Mutating a nanobody against a bacterial ryanodine receptor domain protein

The target was a Ryr domain-containing protein from Alphaproteobacteria, possibly one domain of a longer chain.

Target sequence: MNSDSFQESLNSIARTVHEAVRAWSTAHGQSDIPNWDDAPEWMRASTYESVVRVIENAGMSGRELHQFWVEEKMRDGWQYGPTKSSEARAHPLMIPFDELPVTERLKDDLVVAIVRALTRQEGDILEPVFRPETIND

Starting nanobody: QVQLQESGGGLVQPGGSLRLSCAASGSRLLGVPIGWYRQAPGKQREPVAISLLIRNIEYAEPVKGRFTISRDNAQNKVYLQMNSLKPEDTAVYYCWLENYLTKTESWGQGTQVTVSS

Structure prediction before any mutation:
Amino acid sequence: MNSDSFQESLNSIARTVHEAVRAWSTAHGQSDIPNWDDAPEWMRASTYESVVRVIENAGMSGRELHQFWVEEKMRDGWQYGPTKSSEARAHPLMIPFDELPVTERLKDDLVVAIVRALTRQEGDILEPVFRPETIND
Amino acid sequence: QVQLQESGGGLVQPGGSLRLSCAASGSRLLGVPIGWYRQAPGKQREPVAISLLIRNIEYAEPVKGRFTISRDNAQNKVYLQMNSLKPEDTAVYYCWLENYLTKTESWGQGTQVTVSS
Repeated sequence: MNSDSFQESLNSIARTVHEAVRAWSTAHGQSDIPNWDDAPEWMRASTYESVVRVIENAGMSGRELHQFWVEEKMRDGWQYGPTKSSEARAHPLMIPFDELPVTERLKDDLVVAIVRALTRQEGDILEPVFRPETIND
Repeated sequence: QVQLQESGGGLVQPGGSLRLSCAASGSRLLGVPIGWYRQAPGKQREPVAISLLIRNIEYAEPVKGRFTISRDNAQNKVYLQMNSLKPEDTAVYYCWLENYLTKTESWGQGTQVTVSS
């Protein structure tokens, strides 16, 4: 089965998204984001999940991506708080998309744009446009 | 700690059907490779059906057209619908998943499927 090459493609897209978002955030005053290899597992997983959501829905928008993120946080016991706190499970971005700072809204759009750039549309879903060597050859 | 619990195995006559379930805890399934392996007496464990994403599914050749895997990411479950069962499908069926970031595999304890007259 070819699961390893497919997963490597998804992981490559997630790394690309993470680094692009890091550069975007740095350009807008956020300098504390670690690179992909130094990022904690929860941060890499969050980016990976965003990539998967866009891949599984070719019409995904930045707005919808944000809404799913909020829903997942709520399911995990998080709520709005003015300062991010893992201890209190509070996050300042757990607000409606239209209330987000412009830089945060554009960040969600950037994620969607990058995933679309590294995939092609196949009906309702996206497929990675690159494939590592398959195990079957 | 990821834990996998299978259910739905049993004894069935040739041509019959069974539906296996696997409940996962300790991990969300979105984007996680998950599926089923089996091991018949005297044979090595082999993949049966792997779901990479909801619509990215791989089946072993002997089960294509007879078995169907599905996943429910919201309920953290994966299923294997086994139709047109044959005596050669007799095996212990194991639920399996892999954390794609760490490559750590998790296995269930297995559920016996016996296809016999």

The site was mostly helical. It included the target's N-terminal stretch from M1 to N11, a face bearing Y48, E49, V52, R53 and E56, and the acidic E72 and D76. Numbering ran sequentially along each chain, without an antibody scheme. All structures and effects on binding were computed, not measured. Each variant was made from the best design so far, the baseline, and compared with it.

With E58I, in CDR2, the modelled interface improved. The binder's glutamate had lain against the target's M1, whereas isoleucine rested on N2 and S3. An uncharged side chain probably suited a spot where the carboxylate had no salt bridge. E58I entered the baseline.

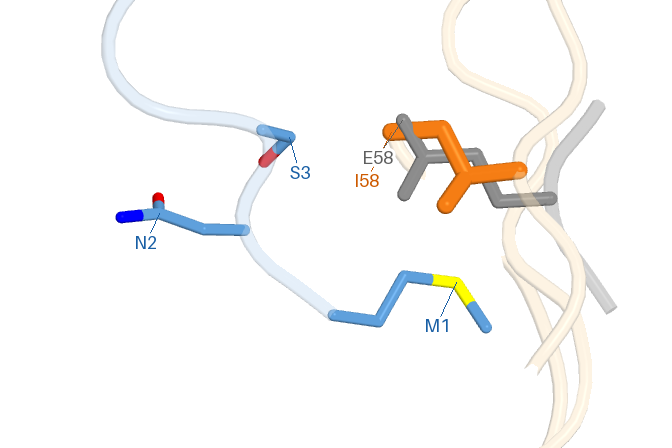
E58I beside target M1, N2 and S3, with the old side chain in gray, the new one in orange and target residues in blue. Here and below, any dashes link polar atoms that lie close in one sampled model; the text goes by what most predictions agree on, which may be fewer bonds.

For L30R + L101H, predicted affinity fell sharply. In CDR1, L30 had nestled against the target's E49, V52 and R53, while L101 in CDR3 met E41, R44 and A45. The model could not place the variant reliably. Both leucines had turned polar, and either loss might have been responsible.

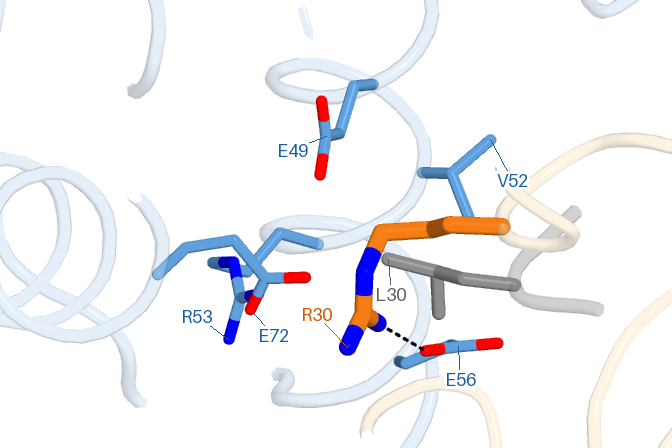
L30R with target E49, V52 and R53.

L52H + I58V came out far behind in the prediction. The binder's L52, in CDR2, had covered the target's S3 and F6, with I58 on N2 and S3. No dependable binding geometry emerged. Histidine may have been too polar beside F6, but the shortening at 58 could not be excluded.

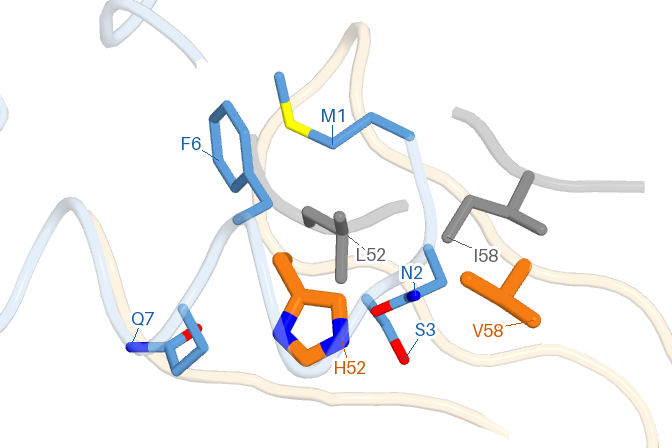
L52H + I58V with target N2, S3 and F6.

Y100F, in CDR3, was computed to be unfavorable. Tyrosine had leaned on the target's Y48, whereas phenylalanine only grazed Q7 and N11. Since the two differ by a hydroxyl, that group may have helped position the ring.

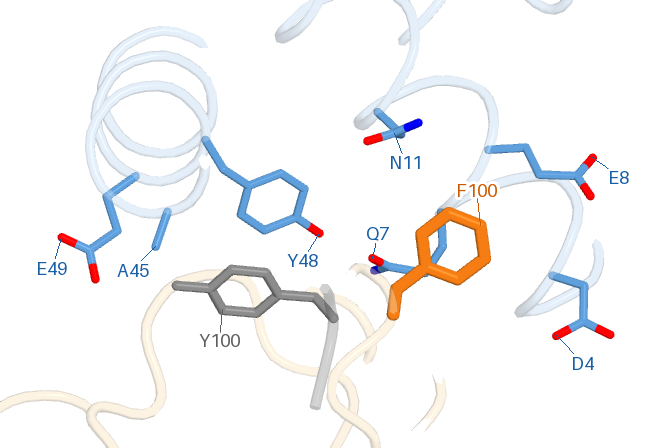
Y100F with target Q7, N11 and Y48.

With K103E, also in CDR3, the modelled interface deteriorated. Lysine had merely brushed the target's Q7, and glutamate made no lasting contact. The binder's Y100 moved from Y48 to Q7, and T102 replaced L101 against E41. Reversing the charge near an acidic surface may have displaced the loop.

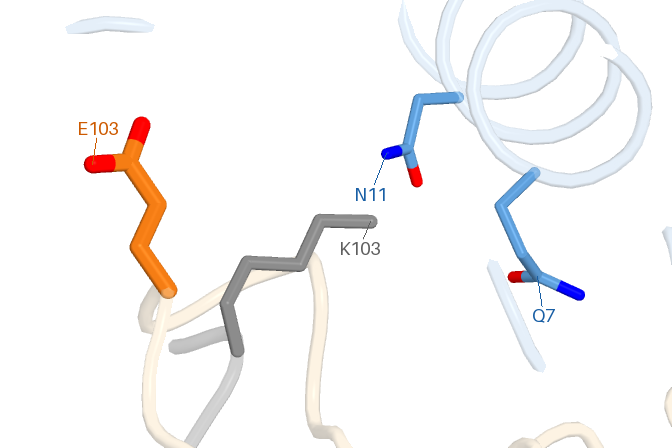
K103E with target Q7 and N11.

Y100L was predicted to be very harmful. The baseline had a ring against the target's Y48, and with leucine the complex became uncertain. Together with the milder loss from phenylalanine, this suggested that both ring and hydroxyl mattered.

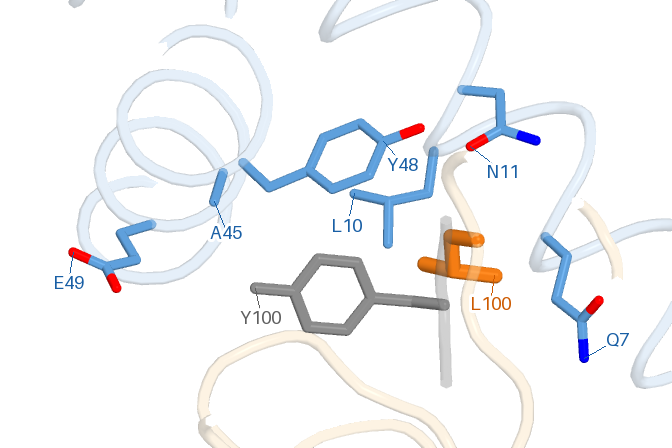
Y100L with target Q7, N11 and Y48.

G31L, in CDR1, lowered predicted affinity steeply. The glycine backbone had formed a hydrogen bond with the target's Y48, and the variant had no reliable placement. Glycine permits close approach and unusual backbone angles, and leucine could have denied either.

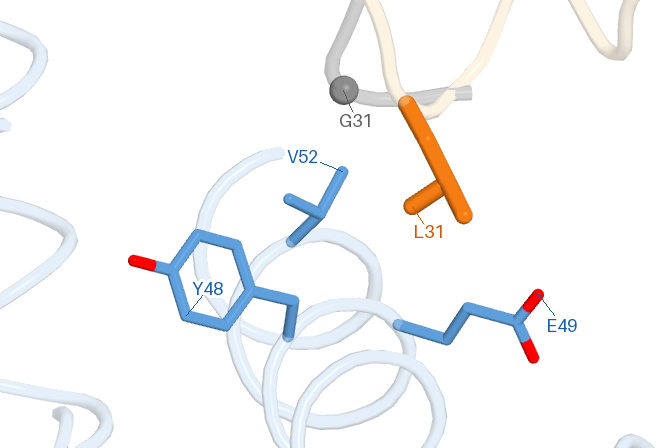
G31L with target Y48, E49 and V52.

L30G was computed to be highly unfavorable. It removed the side chain that had touched the target's E49, V52 and R53, and no convincing complex remained. The position apparently needed nonpolar bulk, which also fitted the earlier result for the pair containing L30R.

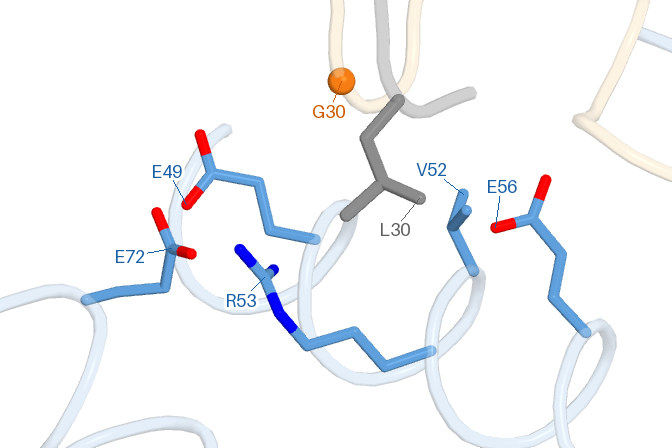
L30G with target E49, V52 and R53.

L101K came out behind in the prediction. Leucine had spanned the target's E41, R44 and A45, but lysine kept only E41, without a salt bridge. Lost nonpolar contact and a positive charge near R44 were both plausible costs.

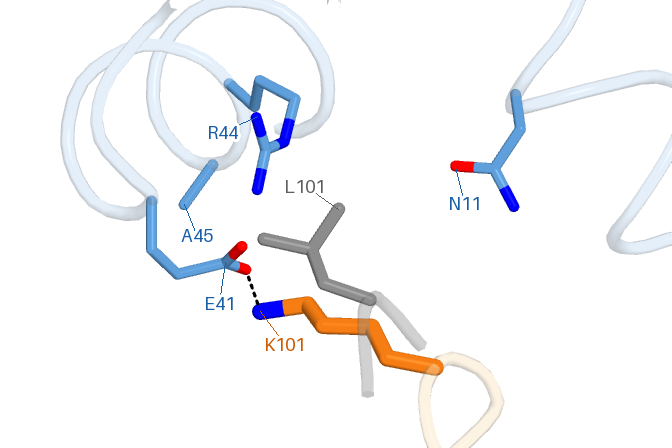
L101K with target E41, R44 and A45.

With L52F + Y59K, both in CDR2, the modelled interface deteriorated severely. The binder's L52 had fitted against the target's S3 and F6, while Y59 had no persistent contact. The variant could not be positioned with confidence. Phenylalanine may have crowded F6, or losing Y59 may have disturbed the nanobody itself.

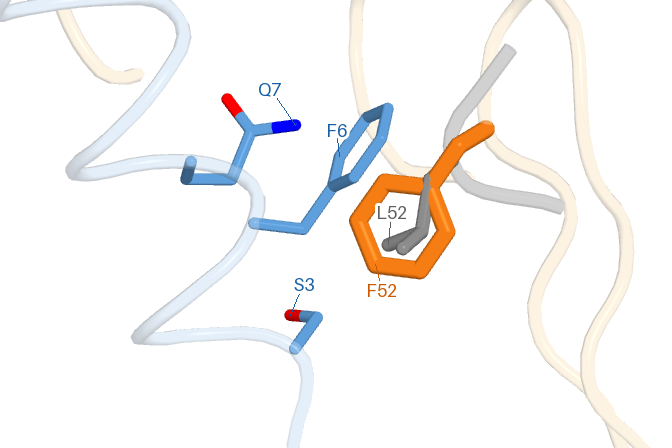
L52F, laid onto the earlier design's pose, with target S3, F6 and Q7.

For G31Y + Y59A, predicted affinity dropped a long way. The arrangement in which G31 bonded to the target's Y48 gave way to no trustworthy alternative. A bulky residue at 31 could have been enough, as with G31L, although the effect of Y59A was not separated.

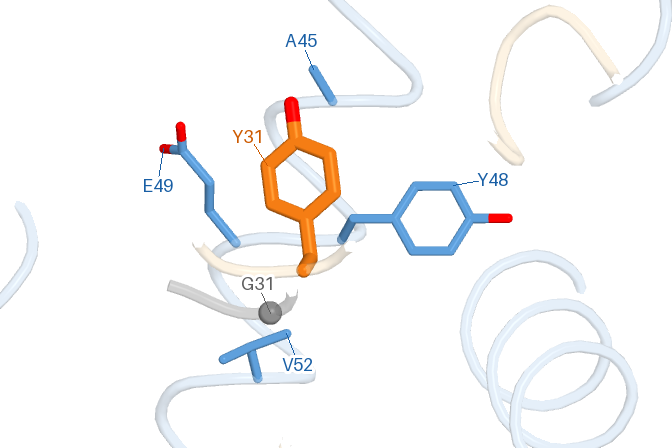
G31Y with target Y48, E49 and V52.

G31V + Y100F was predicted to be strongly harmful. Both original residues had engaged the target's Y48, and the model no longer settled on a complex. Y100F alone had cost less, so even valine's modest branched side chain appeared to be poorly tolerated at 31.

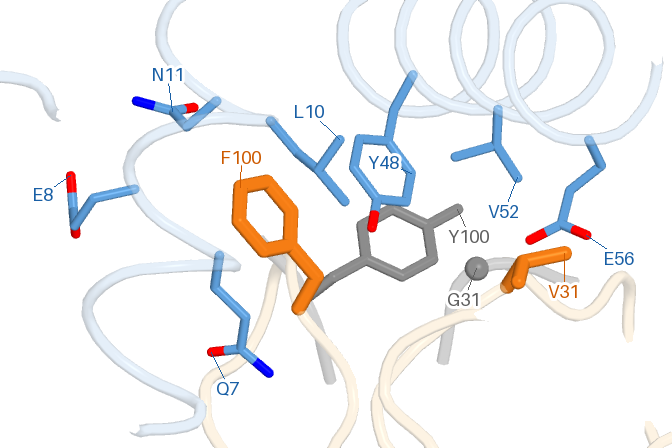
G31V + Y100F with target Q7, N11, Y48 and V52.

L30I + E98R came out ahead in the prediction. Isoleucine kept leucine's contacts with the target's E49, V52 and R53. In CDR3, E98 had lacked a stable partner, whereas arginine formed a salt bridge with the target's D4. The binder's L101 lost its contact with E41. The new charge pair was the likelier source of the gain, but neither mutation was tested alone. Both joined the baseline.

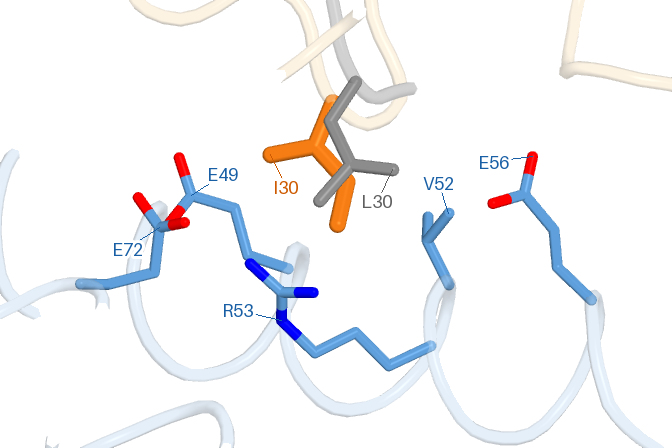
L30I with target E49, V52 and R53.

R28Y + L53K was computed to be very unfavorable. In CDR1, R28 had made salt bridges with the target's E49, E72 and D76. In CDR2, L53 had sat among F6, L10, V52 and E56. The variant's placement was unresolved. It removed a charge from an acidic cluster and put one into a largely nonpolar patch, and either could have explained the loss.

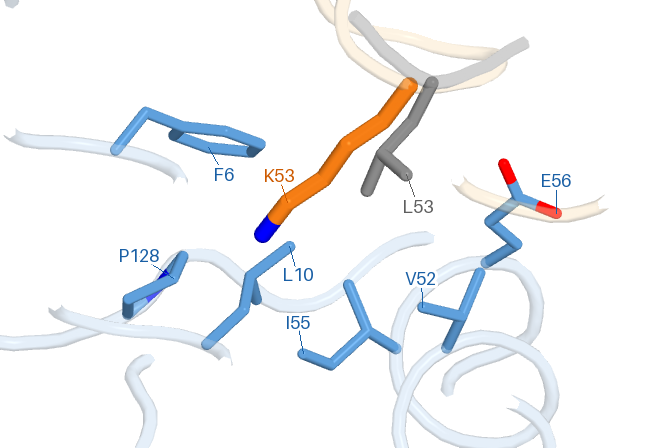
L53K, laid onto the earlier design's pose, with target F6, L10, V52 and E56.

With P33I, in CDR1, predicted affinity fell. Both residues touched the target's Q7. The binder gained contacts from L53 to I55 and from L101 to Y48, plus a hydrogen bond from the Y100 backbone to Q7, but G31 lost its bond to Y48. Proline's rigidity may have held CDR1 in shape for that bond.

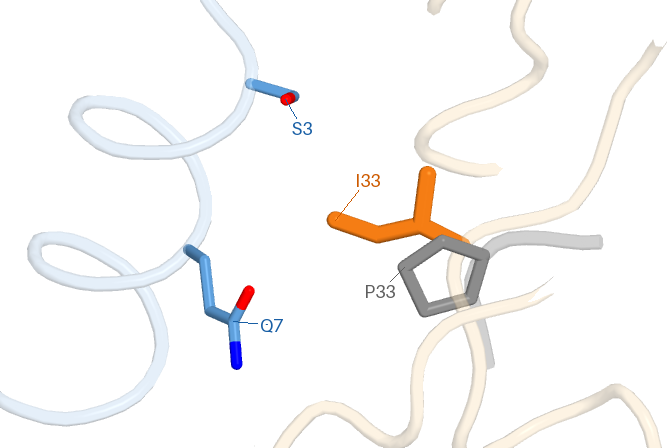
P33I with target S3 and Q7.

R55S, in CDR2, was predicted to be helpful. Arginine had formed a salt bridge with the target's D124 and rested on I125, while serine had no steady partner. The nanobody shifted: its G31 backbone and N99 gained hydrogen bonds to the target's Q7, and P33 reached S3, while Y100 left Y48 and L101 left A45. Releasing a peripheral contact may have allowed a better fit elsewhere. The mutation was kept.

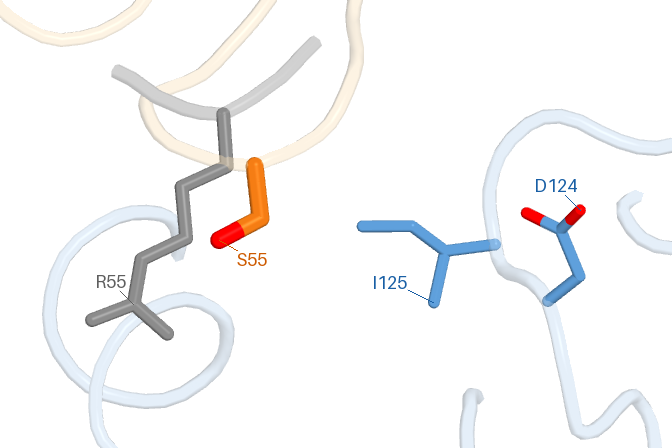
R55S with target D124 and I125.

The best design therefore carried L30I + R55S + E58I + E98R. It came out far ahead of the start in the prediction, with a confidently modelled interface.

Final nanobody: QVQLQESGGGLVQPGGSLRLSCAASGSRLIGVPIGWYRQAPGKQREPVAISLLISNIIYAEPVKGRFTISRDNAQNKVYLQMNSLKPEDTAVYYCWLRNYLTKTESWGQGTQVTVSS

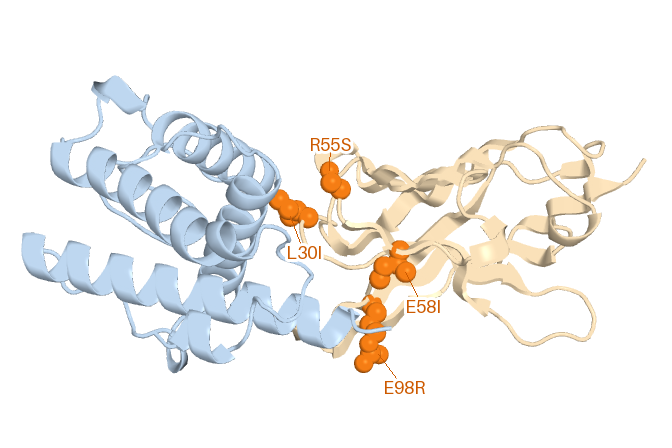
The final complex, with the target in pale blue, the binder in pale orange and side chains that differ from the start as orange spheres.

Overall, the predictions favored aliphatic side chains on the target's nonpolar patches: binder I30 against V52 and its neighbors, L52 and L53 around F6, and I58 near the N-terminus. They favored arginines facing acids, with binder R28 at E49 and D76 and R98 at D4. The evidence for 28, 52, 53 and 98 came only from paired mutations.

Around the target's Q7 and Y48, the preferred binder residues were glycine at 31, proline at 33, tyrosine at 100 and leucine at 101, with N99 adding a hydrogen bond. Positions 100 and 101 were tested before the shift, after which Y100 lay on D4 and L101 on Q7, N11 and Y48. At 55, a small serine was preferred even at the cost of a salt bridge. The predictions argued against adding a side chain at 31, removing the one at 30, losing the ring or hydroxyl at 100, and placing lysine at 101 or glutamate at 103.